Researcher: The starting design is a nanobody against a RidA family protein from Gammaproteobacteria.

Target: MNKIWSPSTVPAPAANYHQCALIPAGSTRLHIAGQLGIDNEGMVAESAEEQIVLAWTNLRGVLQANQMDMEDLISVRLYLVDRNDMSDYQAAKLRLPFDVGGLPTTLLFVQGLFDERWKVEIEAEAAKLI

Nanobody: QVQLQESGGGLVQAGGSLRLSCAASGSTSSIRSTGWYRQAPGKEREFVAGINRSGNTLYADSVKGRFTISRDNDTVYLQMNSLKPEDTAVYYCAAYAYGSSNPDIIEDYWGQGTQVTVSS

Predicted structure:
């Protein structure tokens, strides 16, 4: 199992996340390109809340296609464009059938994503002992 | 199936307090999380606060430090202190529940709303 934790010897995390993931030797590693708020038909959801729910759902889909799931995540980078979407980000987390708190997470506000309709992009890494 | 009933709204002076309640009935064991939303006239509905089954809480920046969400059994509370006129809105409770046939699907259930009016 990966050890996800925050050392007491550094300043505490600023939110509900952990600062590191320690990965056992011999683990299979999975790099996950940025996931978007797009459905299986390629339609971009209208609200940031819906895009964030979809992006997490799509990320889980990539994990499952590789015989992994959310517990195998070791790192998440979440990119938002609009600071006003923070409430949508919080609301989206309530709607997921899995917990995303406590992961090593970096959240950034960027000037833009590749398409102007995209409000969120989530990239991640996972590791699992096979 | 989940049914939600909000209560505790009303008229209060700025600086005052109200406590909203959201009582859930039906298939309440399937509820993963509960949230409060609000909608003022002519504005979009916005997230206020949420609590999951583990007791972890989330707050919008506009209410952090003034509002506290909590749960006792099948009832979720929103304690609203230091109320401001801009908190005037209809407050909706929403429950997010695992699907009965597929737990990877989340179904949302909404109450009818309760009016909160804060006078200056």
């Amino acid at each position: 199992m990966n050890k996800i934790w925050s050392p007491s010897t550094v300043p505490a995390p600023a939110a509900n996340y952990h600062q590191c993931a320690l990965i056992p030797a011999g683990s299979t590693r999975l790099h996950i390109a940025g996931q978007l708020g797009i459905d299986n038909e390629g339609m971009v959801a209208e609200s940031a809340e819906e895009q964030i729910v979809l992006a997490w759902t799509n990320l889980r889909g990539v994990l499952q296609a590789n015989q992994m799931d959310m517990e195998d995540l070791i790192s998440v980078r979440l990119y938002l464009v609009d600071r006003n979407d923070m409430s949508d980000y919080q609301a989206a987390k309530l709607r997921l059938p899995f917990d995303v708190g406590g992961l090593p997470t970096t959240l950034l506000f960027v000037q833009g994503l590749f398409d102007e309709r995209w409000k969120v992009e989530i990239e991640a890494e996972a590791a699992k002992l096979i | 199936q989940v049914q939600l009933q909000e209560s505790g709204g009303g008229l209060v002076q700025a600086g005052g307090s109200l406590r909203l309640s959201c009582a859930a009935s039906g298939s309440t064991s399937s509820i993963r999380s509960t949230g409060w939303y609000r909608q003022a006239p002519g504005k979009e509905r916005e997230f206020v606060a949420g609590i999951n089954r583990s007791g972890n809480t989330l707050y919008a920046d506009s209410v952090k430090g003034r509002f506290t969400i909590s749960r006792d059994n099948d009832t979720v509370y929103l304690q609203m202190n230091s109320l401001k006129p801009e908190d005037t809105a209809v407050y909706y409770c929403a429950a997010y529940a695992y699907g009965s046939s597929n737990p990877d699907i989340i179904e949302d259930y909404w109450g009818q709303g309760t009016q909160v009016t804060v006078s200056s």

How does it sit?

Modeller: It covers the target's helical stretch from S87 to R95 and the following loop, L96 to D99. The nanobody's F47 and L58 lie against the helix, R32 and I106 meet the loop, and D104 pairs with target R60. Numbering is sequential along each chain. All structures and outcomes here are computed estimates, not measurements.

Researcher: Take the nanobody swaps T34S and D104P. T34 grazes target L94, and D104 in CDR3 makes that salt bridge.

Modeller: The design ranks far lower and has no reliable pose. Proline removes the charge facing R60 and constrains the backbone, either of which could matter.

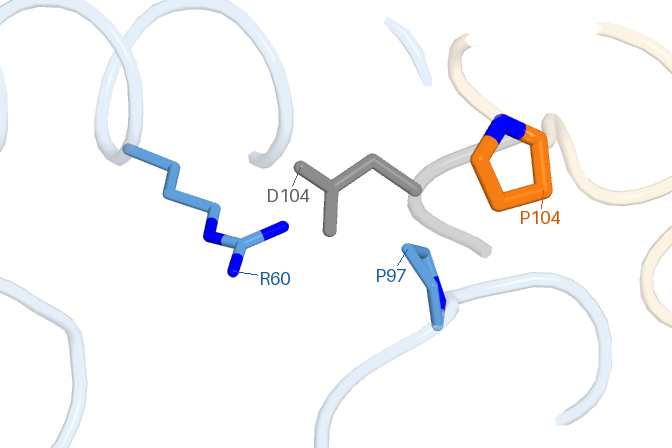
D104P overlaid on the earlier pose near R60 and P97, with the old side chain gray, the new one orange and target residues blue. These views use one predicted model apiece and draw its polar contacts as dashes; a bond that most other predictions lack is treated as absent in the text.

Researcher: What about R32S with I106Y? R32 in CDR1 hydrogen-bonds to the target's L96 and F98 backbone and pairs with D99. I106 in CDR3 rests on target R95, L96 and P97.

Modeller: A large predicted loss, with no dependable placement. Serine probably lacks arginine's reach, and tyrosine may crowd the loop.

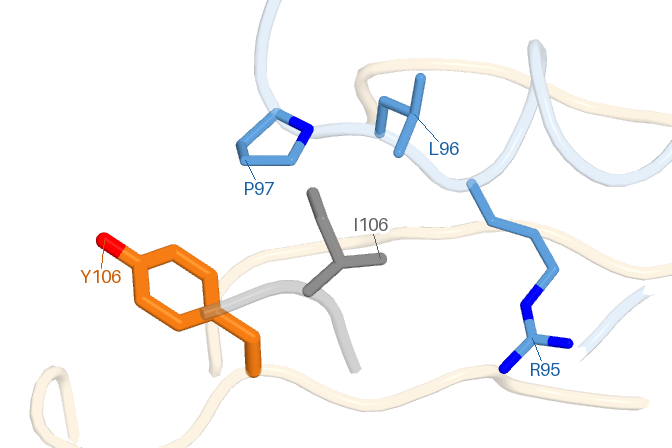
I106Y overlaid on the earlier pose near target R95, L96 and P97.

Researcher: And R32N with G35F? R32 holds the target loop, while G35 in CDR1 only brushes target L94.

Modeller: That ranks much worse, and no convincing complex emerges. Asparagine is short and neutral, and a ring may not fit where glycine sat.

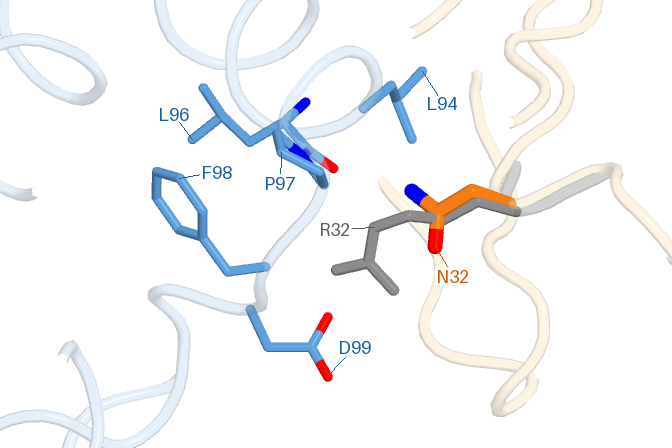
R32N overlaid on the earlier pose near target L94 and L96 to D99.

Researcher: L58 in CDR2 lies against target Q90, K93 and L94, and I106 against R95 to P97. What do L58T and I106V do?

Modeller: They are expected to hurt badly, leaving the pose uncertain. Both shorten hydrophobic side chains, plausibly loosening helix and loop contacts together.

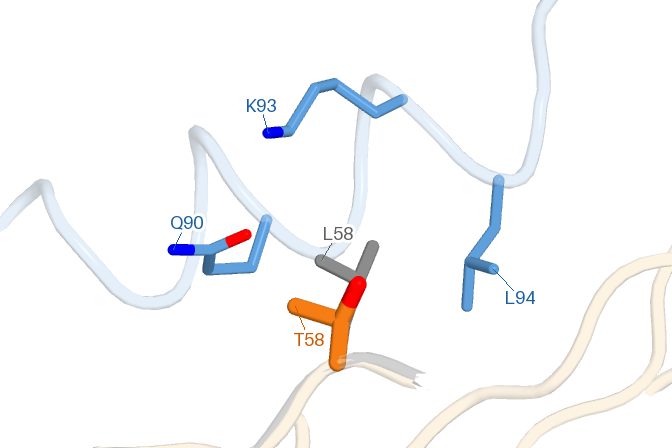
L58T overlaid on the earlier pose near target Q90, K93 and L94.

Researcher: Suppose L58V comes with Y98L. L58 covers the helix, and Y98 in CDR3 rests on target P97.

Modeller: It ranks lower. V58 no longer reaches K93, and L98 only skims P97. The nanobody's Y37 trades packing on A91 for a hydrogen bond to E49, while R32 loses its F98 bond and D99 salt bridge. Thinner packing may shift the whole interface.

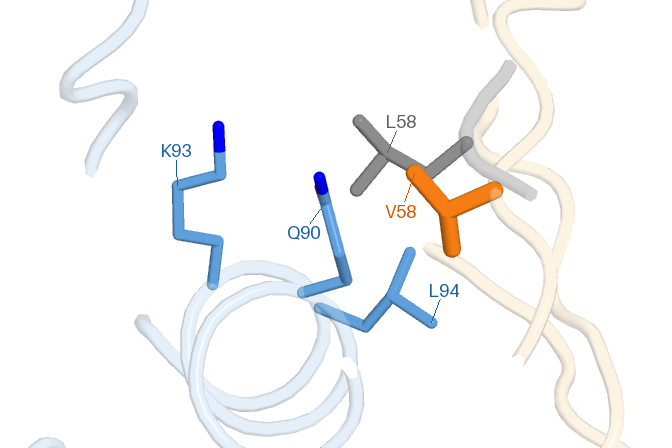
L58V beside target Q90, K93 and L94.

Researcher: How about R32S and S33I? Next to R32 and its loop contacts, S33 touches target L94 and hydrogen-bonds to its backbone.

Modeller: The pair is predicted to be very damaging, with no trustworthy pose. Both side chains lose polar groups that probably tie CDR1 to the target backbone.

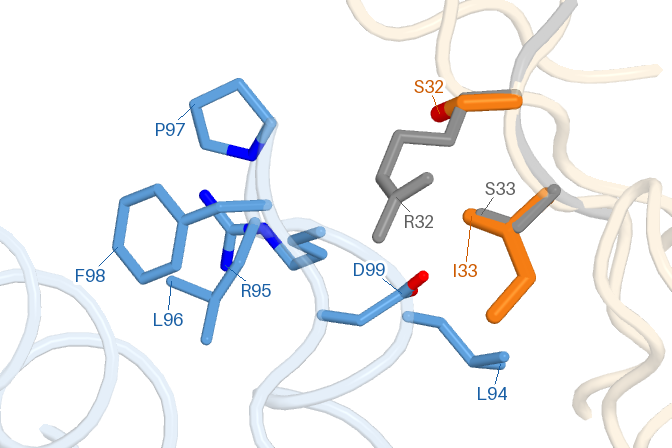
R32S and S33I overlaid on the earlier pose near target L94 to D99.

Researcher: G35 and CDR2's I51 each just graze target L94. What happens with G35K and I51L?

Modeller: The ranking falls steeply, and the placement is unresolved. Lysine may bring bulk and charge into a tight spot, though I51L could contribute.

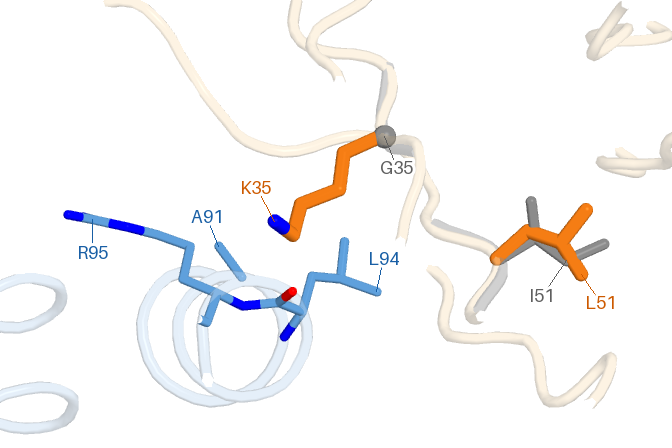
G35K and I51L overlaid on the earlier pose near target A91, L94 and R95.

Researcher: Consider N56I and Y96F. N56 in CDR2 has no consistent target contact, and Y96 in CDR3 lies against target L94 and R95.

Modeller: This ranks higher than the start and becomes the current lead, carrying both swaps forward. F96 keeps the same partners, and I56 brushes target N16. Dropping the hydroxyl may suit the nonpolar surface of L94, but neither swap can be credited alone.

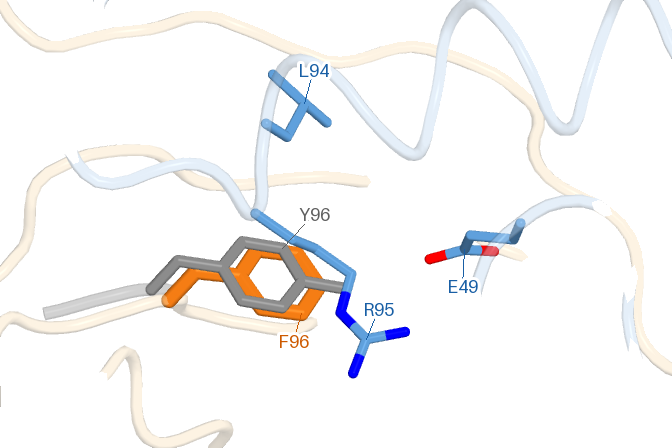
Y96F beside target E49, L94 and R95.

Researcher: On that design, what of R32Y and P103K? R32 still bonds to the target loop and D99, and P103 in CDR3 skims target P97.

Modeller: A predicted loss. Y32 packs along R95 to P97 and bonds to R95's backbone instead, while K103 finds no steady partner. The nanobody's Y98 gains a bond to P97's backbone, but D104's salt bridge and I106's contact with L96 disappear. Tyrosine seems an incomplete substitute for arginine.

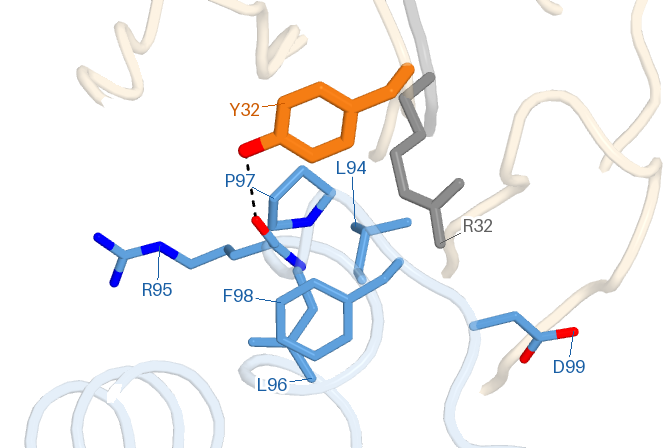
R32Y beside target L94 to D99.

Researcher: And R32H with I106N, changing the arginine that bonds to the loop and the isoleucine against R95 to P97?

Modeller: It ranks worse than the current lead. H32 touches R95 and P97 without arginine's bonds, and N106 exchanges packing for a bond to R95's backbone. New links, from the nanobody's Y37 to E49 and its D108 to R95, apparently don't compensate.

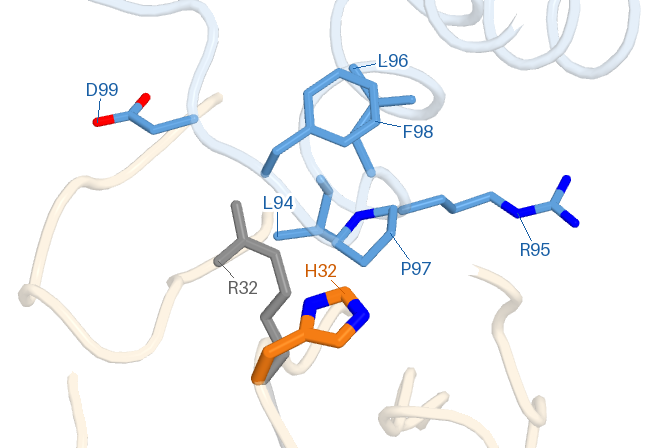
R32H beside target L94 to D99.

Researcher: Y59 in CDR2 lightly touches target Q90, and Y98 rests on P97. How do Y59A and Y98F fare?

Modeller: They are expected to hurt. Both positions keep their contacts, although R32 stops packing against target P97 and F98. The cause isn't evident from the swapped residues' contacts.

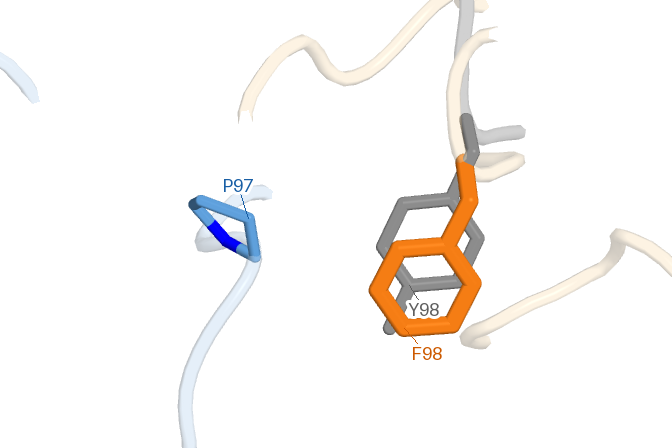
Y98F beside target P97.

Researcher: What about R32T and P103M, replacing the loop-bonding arginine and the proline that skims P97?

Modeller: That ranks far below the current lead. T32 merely grazes L94 and L96, and M103 still only skims P97. Threonine is probably too short to restore arginine's bonds.

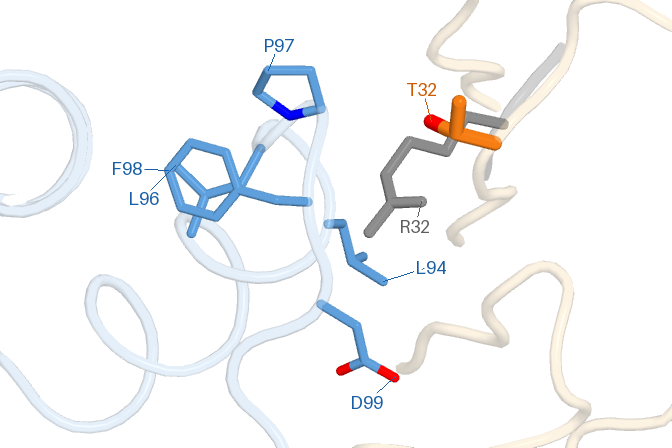
R32T beside target L94 and L96 to D99.

Researcher: N52 in CDR2 just brushes target D99, and Y98 sits on P97. What comes of N52F with Y98L?

Modeller: A predicted gain, so both swaps enter the current lead. F52 lies against target K93 and L94, and L98 keeps the P97 contact. The ring plausibly covers leucine and the nonpolar stem of lysine. Y98L also appeared in a lower-ranked pair, so its own effect is unclear.

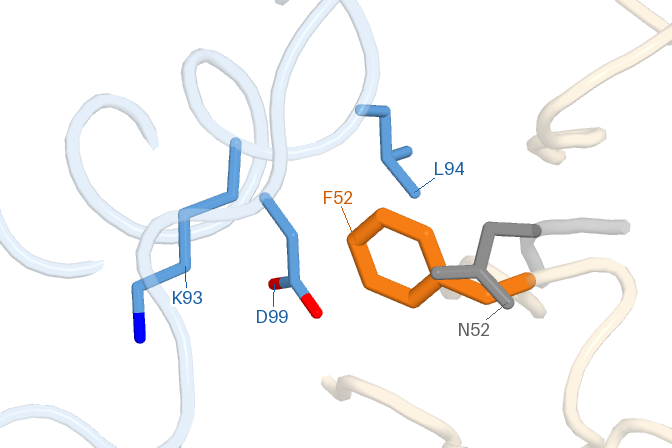
N52F beside target K93, L94 and D99.

Researcher: From there, take R32F and L98W. R32 bonds to the target's L96 and F98 backbone, now without the D99 salt bridge, and L98 touches P97.

Modeller: The design ranks much lower. F32 packs along R95 to P97 and W98 stays on P97, but the backbone bonds vanish. So do F47's contact with S87, F52's with K93 and D104's with R60. Aromatic bulk seemingly cannot replace hydrogen-bond donors here.

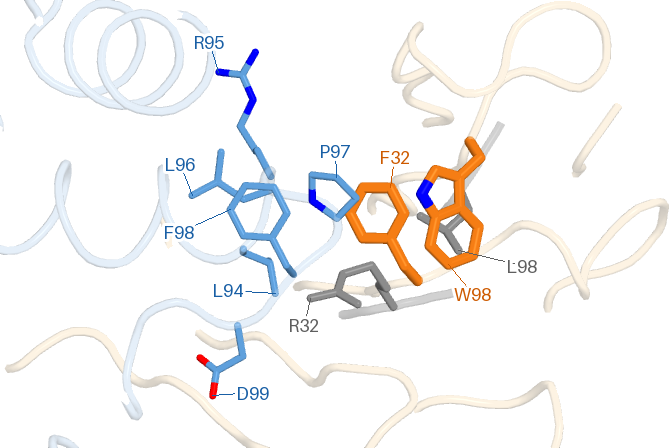
R32F and L98W beside target L94 to D99.

Researcher: And S33N with I56V? S33 bonds to target L94's backbone, and I56 grazes N16.

Modeller: These are predicted to be damaging. Both keep their contacts, but R32 loses its bond to F98. The larger asparagine may nudge its neighbour.

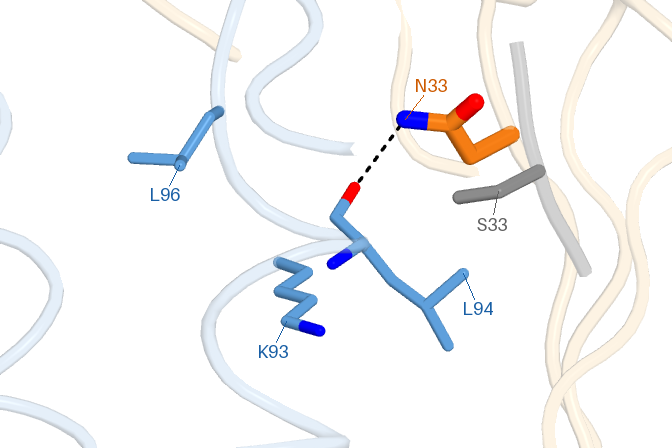
S33N beside target K93, L94 and L96.

Researcher: F52 covers target K93 and L94, and F96 covers L94 and R95. What about F52V and F96L?

Modeller: A large predicted loss, without a credible pose. Removing both rings probably leaves L94 poorly enclosed.

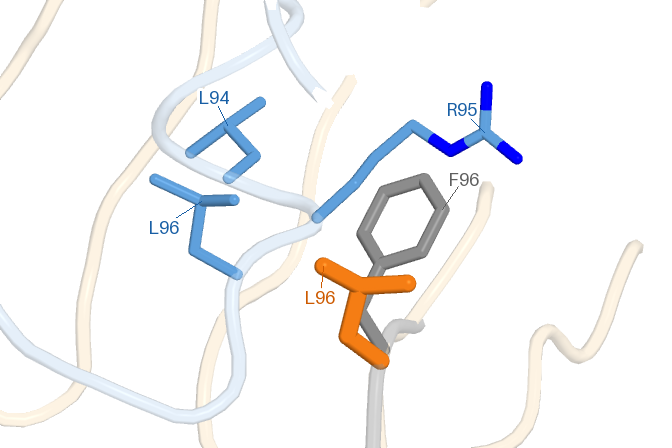
F96L overlaid on the earlier pose near target L94, R95 and L96.

Researcher: How do Y59I and I106K compare? Y59 brushes target Q90, and I106 lies against R95 to P97.

Modeller: They rank far worse, with no settled placement. Lysine puts a positive charge near R95 on a largely nonpolar patch, which may be unfavorable.

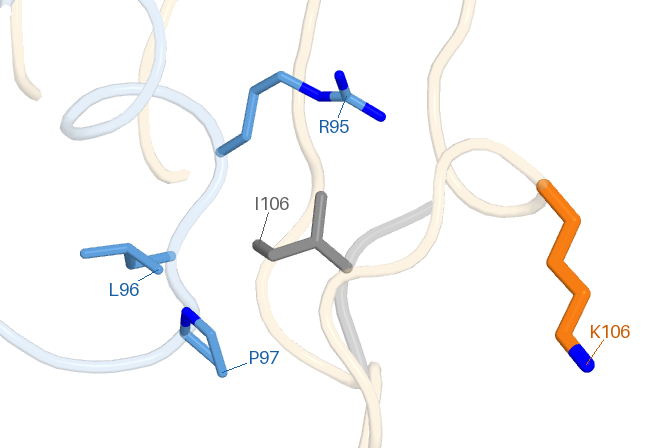
I106K overlaid on the earlier pose near target R95, L96 and P97.

Researcher: And G50Y with I106Q? G50 in CDR2 grazes target L94, and I106 sits on that same patch.

Modeller: They are expected to hurt greatly, and the pose is again uncertain. Tyrosine may crowd L94, while glutamine makes a hydrophobic contact polar.

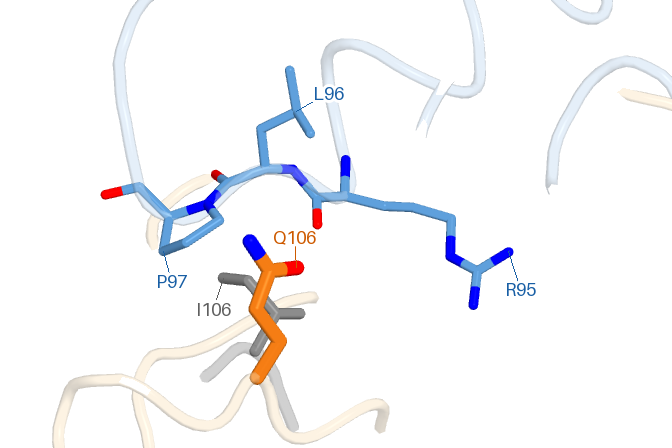
I106Q overlaid on the earlier pose near target R95, L96 and P97.

Researcher: Which design is best overall?

Modeller: The one carrying N52F, N56I, Y96F and Y98L. It ranks far higher than the start, with a moderately confident predicted interface.

Its sequence: QVQLQESGGGLVQAGGSLRLSCAASGSTSSIRSTGWYRQAPGKEREFVAGIFRSGITLYADSVKGRFTISRDNDTVYLQMNSLKPEDTAVYYCAAFALGSSNPDIIEDYWGQGTQVTVSS

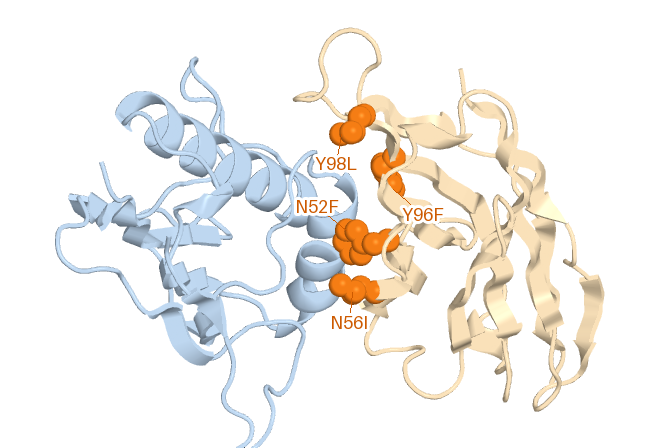
The final complex, with the target pale blue, the nanobody pale orange and side chains that differ from the start as orange spheres.

Researcher: So what does this target want from a binder?

Modeller: The predictions favor nonpolar packing around target L94, from the nanobody's F47, F52, L58 and F96, with I106 and L98 against P97. They favor arginine at 32 and a small serine at 33 for hydrogen bonds to the target backbone, and aspartate at 104 opposite R60.

They disfavor replacing R32 or I106, shortening L58, removing the rings at 52 and 96 together, and putting bulk at G35 or G50. Because the swaps come in pairs, each single-position preference remains an inference.